The target is a DUF928 domain-containing protein from Synechococcales.

Target sequence: MLPTRTLLLVALAAALAPPSWAEGGGVRPEDARPPGLLLLQERPGLGGKQAIGIYGAVADAKTPGLWRIKLWDEQPNDVKVRSETIRCTPAAPMRVTSDGPNLYIRELNPGGAITTANHIDHLVWWATCFPEQAGKDPAGLGPLARQLGYSGSLRESEQIVPGRYR

Starting minibinder sequence: SERLERLRRRLEEERLEEVEESGDPKDAVEALIRFLFESAEELRRLSPEERQVFYEVLSYRLREAFSR

This is the structural model for those sequences.
């Protein structure tokens, strides 16, 4: 299976480092967003905007369909950047995150039902695997997913795999 | 099932040579995620009980990586 999309974020001239809040305290997270950020959600919050996006997508040279991305998790006064690994192939689409020792494995069903619980997983997945669809509501992308070869009949799951005792 | 036994054996025997060379647990995590992605289609063909066994073995391998 050929990778579906290998573009986007190609011409990034300068990557901004994750923001530092020490510089006078006047830099808002939304003013420090990295180049090429694909915004997925943005809403008002106390003290400023809340936003989630992805950037820095890189296809793994060794494993077809494996993409690594950076998740930009923006709060009014803080930004967290996390690395995530996305499986784009139709037979077993996945979103995998890690908080160090633990893996959070989400098996996805593009073309299937979108709920409040899985909405963000599909936003991240679509933006990674088909960047031209980034930010669109996944609930409306079911027919497109099926045209692209995603069956819509897979079982979704979420599994936490601990790498520490307790 | 034969799928579970193949996957279990490969995961239990997965060499983390890249981790041993670097000493960074992050490299072991990346290798295990790569193994997971390479096994993902077979994993979906397992029953829920068989998948639980696979995840328990994966957890053991992660614990090994962080216990060094």
């Amino acid at each position: 299976m050929l990778p579906t999309r290998t573009l986007l974020l190609v011409a990034l001239a300068a990557a901004l480092a994750p923001p530092s809040w020490a510089e006078g305290g006047g830099v808002r997270p939304e003013d420090a967003r990295p180049p090429g950020l694909l915004l997925l959600q943005e809403r008002p919050g106390l003290g400023g905007k809340q936003a989630i996006g992805i950037y820095g997508a890189v296809a793994d040279a060794k494993t077809p369909g494996l993409w690594r991305i950076k998740l930009w998790d923006e709060q009014p006064n803080d930004v967290k950047v996390r690395s995530e690994t996305i499986r784009c192939t139709p037979a077993a689409p996945m979103r995998v995150t890690s908080d160090g020792p633990n893996l959070y494995i989400r098996e996805l069903n593009p073309g299937g039902a979108i709920t409040t619980a899985n909405h963000i997983d599909h936003l991240v997945w679509w933006a990674t695997c088909f960047p031209e669809q980034a930010g669109k509501d996944p609930a409306g992308l079911g027919p497109l997913a099926r045209q692209l070869g995603y069956s819509g009949s897979l079982r979704e799951s979420e599994q936490i795999v601990p790498g520490r005792y307790r | 099932s034969e799928r579970l036994e193949r996957l279990r054996r490969r995961l239990e025997e997965e060499r983390l040579e890249e981790v041993e060379e670097s000493g960074d647990p992050k490299d072991a995590v990346e290798a295990l995620i790569r193994f997971l992605f390479e096994s993902a289609e077979e994993l979906r063909r397992l029953s829920p009980e068989e998948r639980q066994v696979f995840y328990e073995v994966l957890s053991y391998r992660l614990r090994e990586a962080f216990s060094r």

All structures and binding outcomes here are computational predictions, and none has been measured.

The first step is I33L/R51Y/L62I/F66Q, and predicted binding to the target is far lower than for the starting design. On the binder's second helix, I33 rests against target T85 and V96, while leucine only grazes V96. On the third helix, R51Y trades a salt bridge to target E107 for a hydrogen bond, and L62I keeps target V161 but loses L103 and G163. Binder Q66 gains a hydrogen bond to the backbone of target R164, apparently too little to offset the losses. The starting design remains the running best.

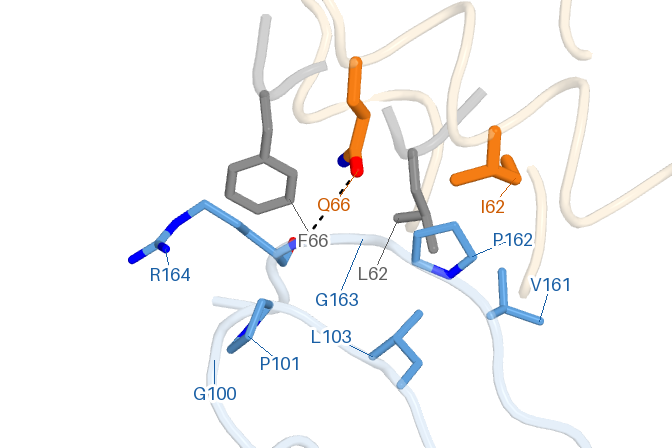
F66Q and L62I near target L103, V161, G163 and R164, with old side chains in gray, new ones in orange and target residues in blue. These views use one predicted model apiece and draw its polar contacts as dashes; the description keeps to bonds found in a majority of the models.

Looking at L36Q/E41M/Q52L/Y55S, the predicted verdict is strongly unfavorable. The variant cannot be placed reliably on the target, so only the old contacts offer clues. Binder L36 and Y55 both lie against target I105, with L36 also reaching M94, and binder E41 pairs with target R87. Putting polar side chains on that greasy patch while removing a salt bridge is a plausible cause.

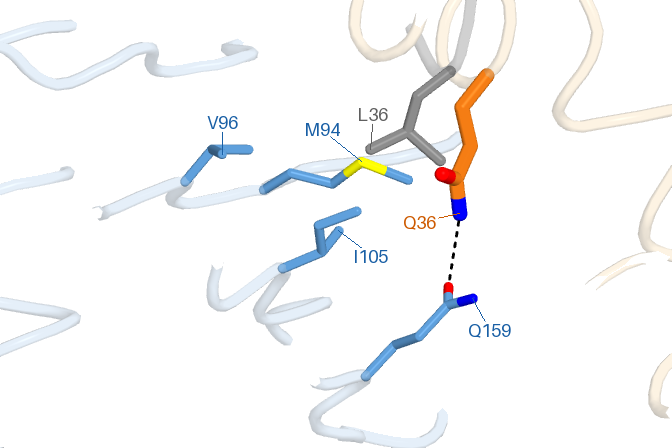
L36Q beside target M94, V96, I105 and Q159.

In terms of modelled binding, I33L/L36Y/F37Y/R44P is a step backward from the running best. Binder L33 shifts to target L103, and Y36 finds no lasting partner. Binder Y37 keeps part of the phenylalanine's broad footprint but lets go of target I86 and M94. Proline at 44 cannot make the arginine's hydrogen bonds to the target backbone at L108 and R155, so the second helix seems to loosen in several places at once.

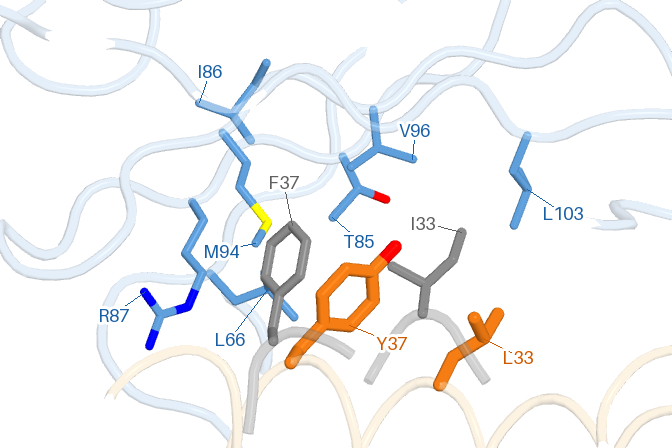
F37Y and I33L among target L66, T85, I86, M94, V96 and L103.

Against the running best, the L36A/R44Y variant loses on predicted affinity. Alanine at 36 hardly reaches target M94 and I105, which the leucine covers. Tyrosine at 44 preserves contact with target A92 and L154 and the hydrogen bond to the R155 backbone, but drops the one to L108. Either the underfilled hydrophobic patch or the missing bond could be responsible.

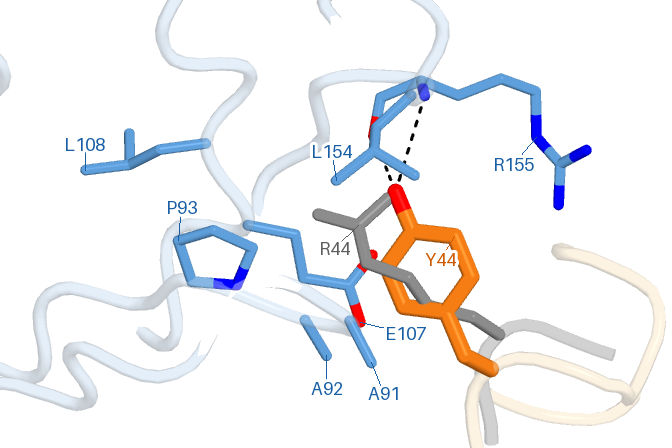
R44Y with target A92, L108, L154 and R155.

If the binder undergoes Q52K/L58W, its complex with the target is expected to form less readily. Position 52 gives up only a faint contact with target Q159. Tryptophan at 58 keeps target V161 and adds L103, but binder L62 loses its own hold on L103, and binder I33 loses target V96. The large ring may be gaining its contact at its neighbors' expense.

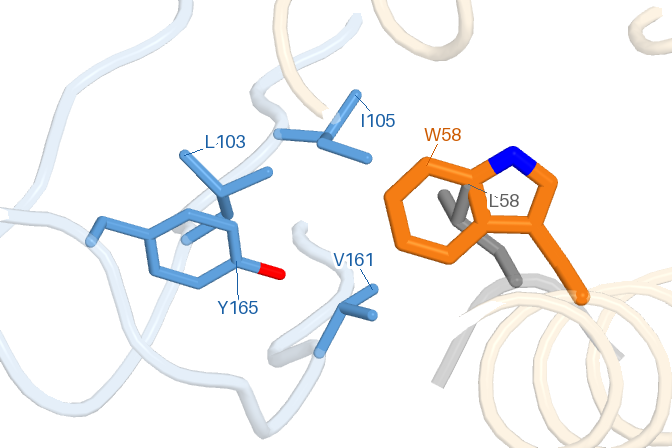
L58W next to target L103, I105, V161 and Y165.

Set Y55H/F66I beside the running best, and the prediction comes back far worse. No dependable bound arrangement emerges. Before the change, binder F66 only brushes target G100 and G163, whereas Y55 sits against target I105 and Q159. That makes the smaller, more polar histidine the likelier culprit, though this step cannot separate the two mutations.

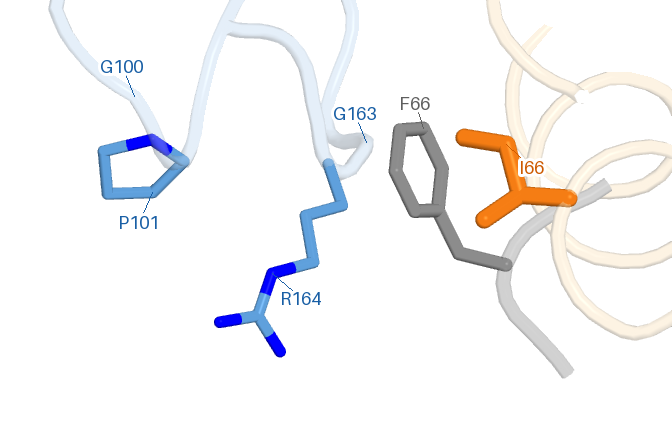
F66I near target G100, P101, G163 and R164.

For E18D/A40G/R44A/S59P, computed binding is lower. The shorter aspartate at 18, on the first helix, loses the salt bridge to target K62. Glycine at 40 gives up the alanine's fit against target R87 and M94, and alanine at 44 forfeits the hydrogen bonds to the target backbone. Binder P59 does meet target V161 and P162, but proline tends to disrupt a helix, which may add to the cost.

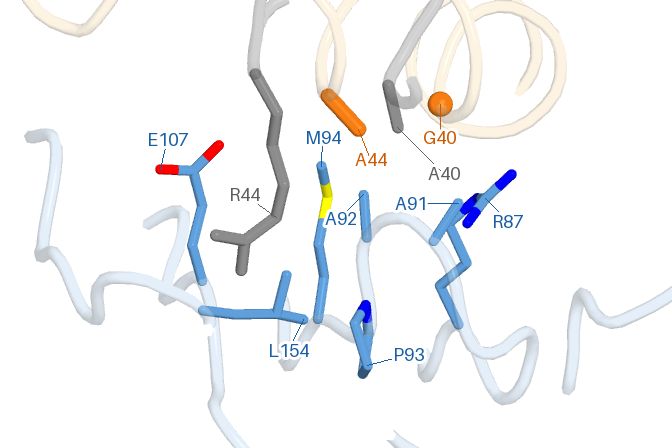
R44A and A40G with target R87, A91, A92, M94 and L154.

Looking at Y55F/S59A, the predicted verdict is favorable. Phenylalanine at 55 touches target I105 and Q159 just as tyrosine does, suggesting that the ring matters and the hydroxyl is dispensable. Alanine at 59 surrenders a hydrogen bond to the backbone of target P162, though its preference for helices may compensate. Nearby, binder R44 picks up target E107, and binder R51 forms a hydrogen bond to target S157. Neither mutation can be credited alone, and both carry forward into the new running best.

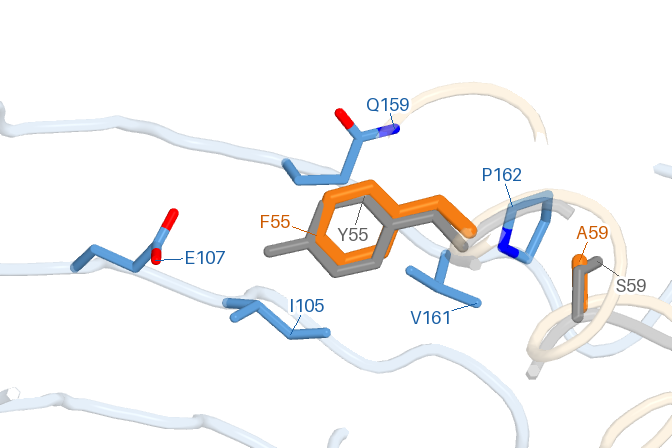
Y55F and S59A beside target I105, E107, Q159, V161 and P162.

In terms of predicted binding, V29Y/F37E is a large step backward from the running best. The variant has no convincing position on the target. Binder V29 is peripheral, but F37 nestles among target L66, T85, I86, R87, M94 and V96. Glutamate would put a charge where a nonpolar ring is enclosed, and the cost of stripping water from it probably outweighs any attraction to target R87.

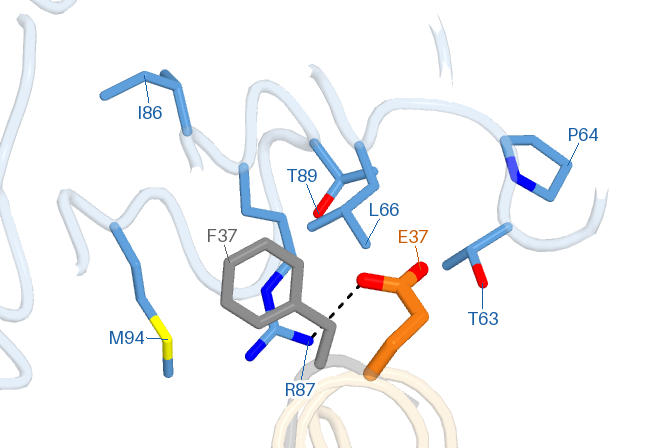
F37E among target L66, I86, R87 and M94.

Against the running best, the R34N/A40F/R44V/R63H variant loses heavily on modelled affinity. Its new contacts are too uncertain to read. The three binder arginines each hold a target loop: R34 pairs with D60, R44 bonds to the backbone of L108 and R155, and R63 lies along G163 and R164. Their replacements probably lack the reach, and phenylalanine at 40 may crowd target R87 and M94.

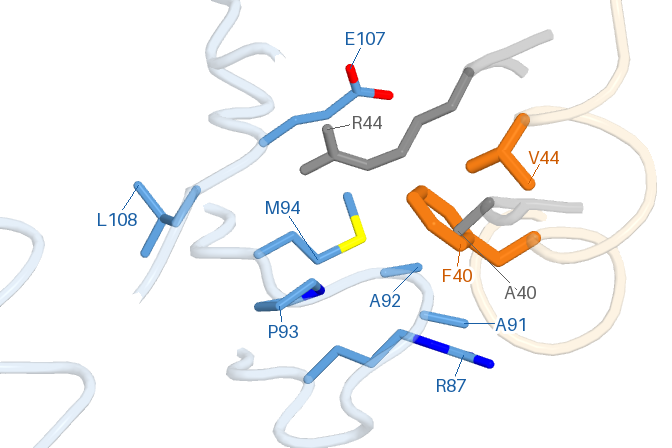
R44V and A40F near target R87, A92, M94, E107 and L108.

If the binder undergoes E13R/E20D/E30D/L58M, the complex is predicted to form more readily. At 58, the leucine's contact with target V161 gives way to a methionine contact with I105, the residue that binder L36 and F55 already cover. A flexible hydrophobic chain may round out that cluster. Binder D30 only skims target R68, and positions 13 and 20 make no stable target contact, so the contacts do not explain any part they play. All four mutations join the running best.

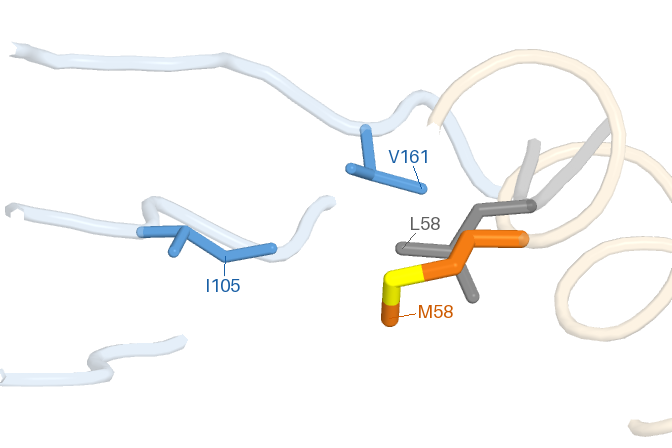
L58M with target I105 and V161.

Set R34E/F37E/M58S/R63S beside the running best, and computed binding is far worse. No trustworthy complex is found. Reversing the charge at 34 would turn a salt bridge with target D60 into repulsion, even if it eases the like-charge encounter with target R68. The binder also loses its ring at 37, and the serines are probably too short to reach target I105 from 58 or to cover G163 through Y165 from 63.

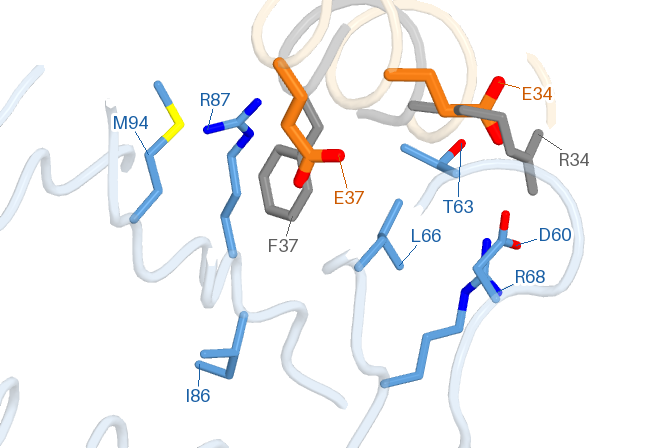
F37E and R34E, laid onto the earlier design's pose, near target D60, L66, R68, R87 and M94.

For D30W/F37Y/E38T/R63W, expected binding is far lower. The binder's placement becomes uncertain. Its D30 and E38 make only glancing contacts beforehand, while F37 and R63 are well engaged. Tyrosine at 37 again appears in a losing variant, hinting that even an added hydroxyl is unwelcome there, although the two bulky tryptophans could also be to blame.

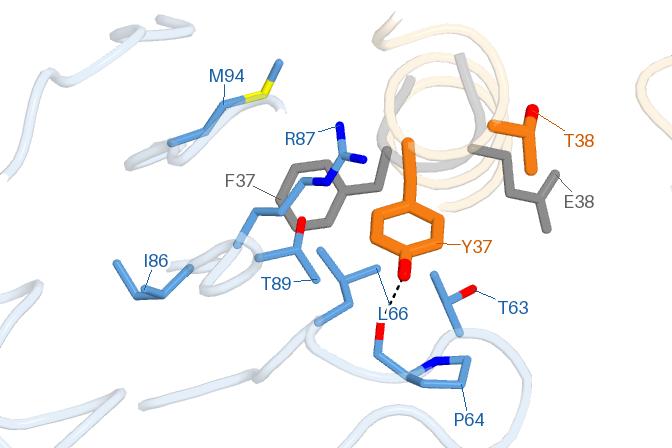
F37Y and E38T beside target T63, L66, I86, R87 and M94.

Looking at D30A/A40L/R44F/M58E, the computed verdict is strongly unfavorable. With no reliable bound structure, the explanation rests on what is replaced. Leucine at 40 needs more room against target R87 and M94, phenylalanine at 44 has no side-chain donor for the target backbone, and glutamate at 58 brings a charge to hydrophobic target I105. Any of these could hurt.

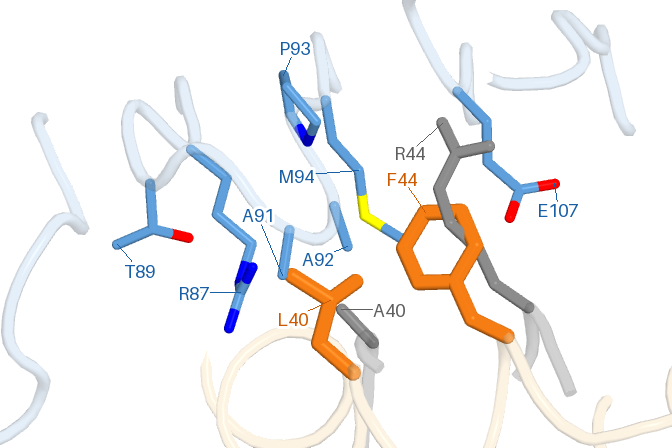
R44F and A40L, laid onto the earlier design's pose, near target R87, A92, M94 and E107.

In terms of predicted binding, I33R/F55H/M58V/F66Y falls far behind the running best. The model settles on no clear binding mode. Binder I33 lies across target T85, V96 and L103, a largely nonpolar strand surface that seems a poor home for arginine. Histidine at 55 and valine at 58 probably weaken the cluster around target I105, while tyrosine at 66 adds a hydroxyl near target P101 and G163.

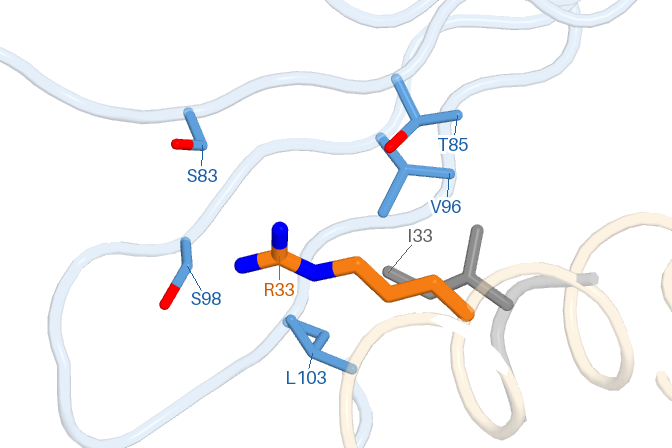
I33R with target T85, V96, S98 and L103.

Against the running best, the R34V/E38L/A40V/L62I variant loses by a wide margin on predicted affinity. It too cannot be positioned with confidence. Valine at 34 removes the charge that pairs with target D60, and valine at 40 adds bulk where alanine fits. Isoleucine at 62 may reach less of the target than leucine, as it does in the first step. All three also branch close to the backbone, which helices generally disfavor.

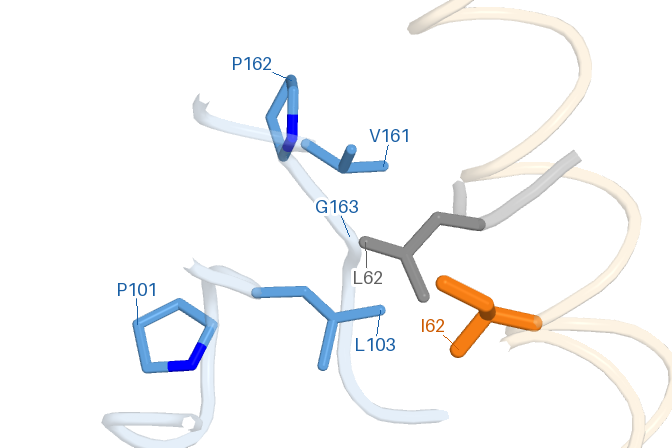
L62I near target L103, V161, P162 and G163.

The overall best design is therefore E13R/E20D/E30D/Y55F/L58M/S59A. It is predicted to bind far better than the start, with a confidently modelled interface.

Final sequence: SERLERLRRRLERERLEEVDESGDPKDAVDALIRFLFESAEELRRLSPEERQVFFEVMAYRLREAFSR

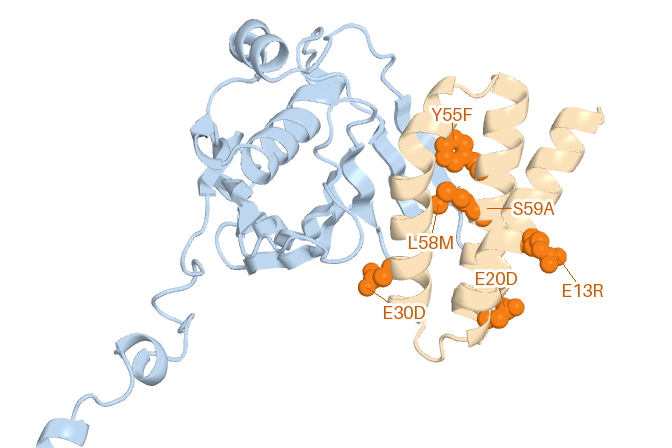
The whole final complex, with the target in pale blue, the binder in pale orange and the side chains that differ from the start as orange spheres.

So what does this target want? The predictions favor well-fitted hydrophobic side chains across its strands. On the binder's second helix, that means I33 over target T85, V96 and L103, L36 on target M94 and I105, and phenylalanine at 37 in the broad site between target L66 and M94. Position 40 appears to want alanine, since variants with either less or more bulk there lose. On the third helix, the favored set is F55 and M58 around target I105, a small A59 by target P162, and L62 spanning target L103 and V161.

Around that core, the predictions favor keeping the binder's long arginines: R34 for target D60, R44 for the backbone of target L108 and R155, R51 for target E107, and R63 along the target's terminal loop, which binder F66 also touches. They disfavor charged or polar replacements in the core, oversized residues at 36, 40 and 58, isoleucine at 62, and prolines in the contact helices. Every step changes several residues together, so these preferences are inferences from combinations, and the recurring ones deserve the most trust.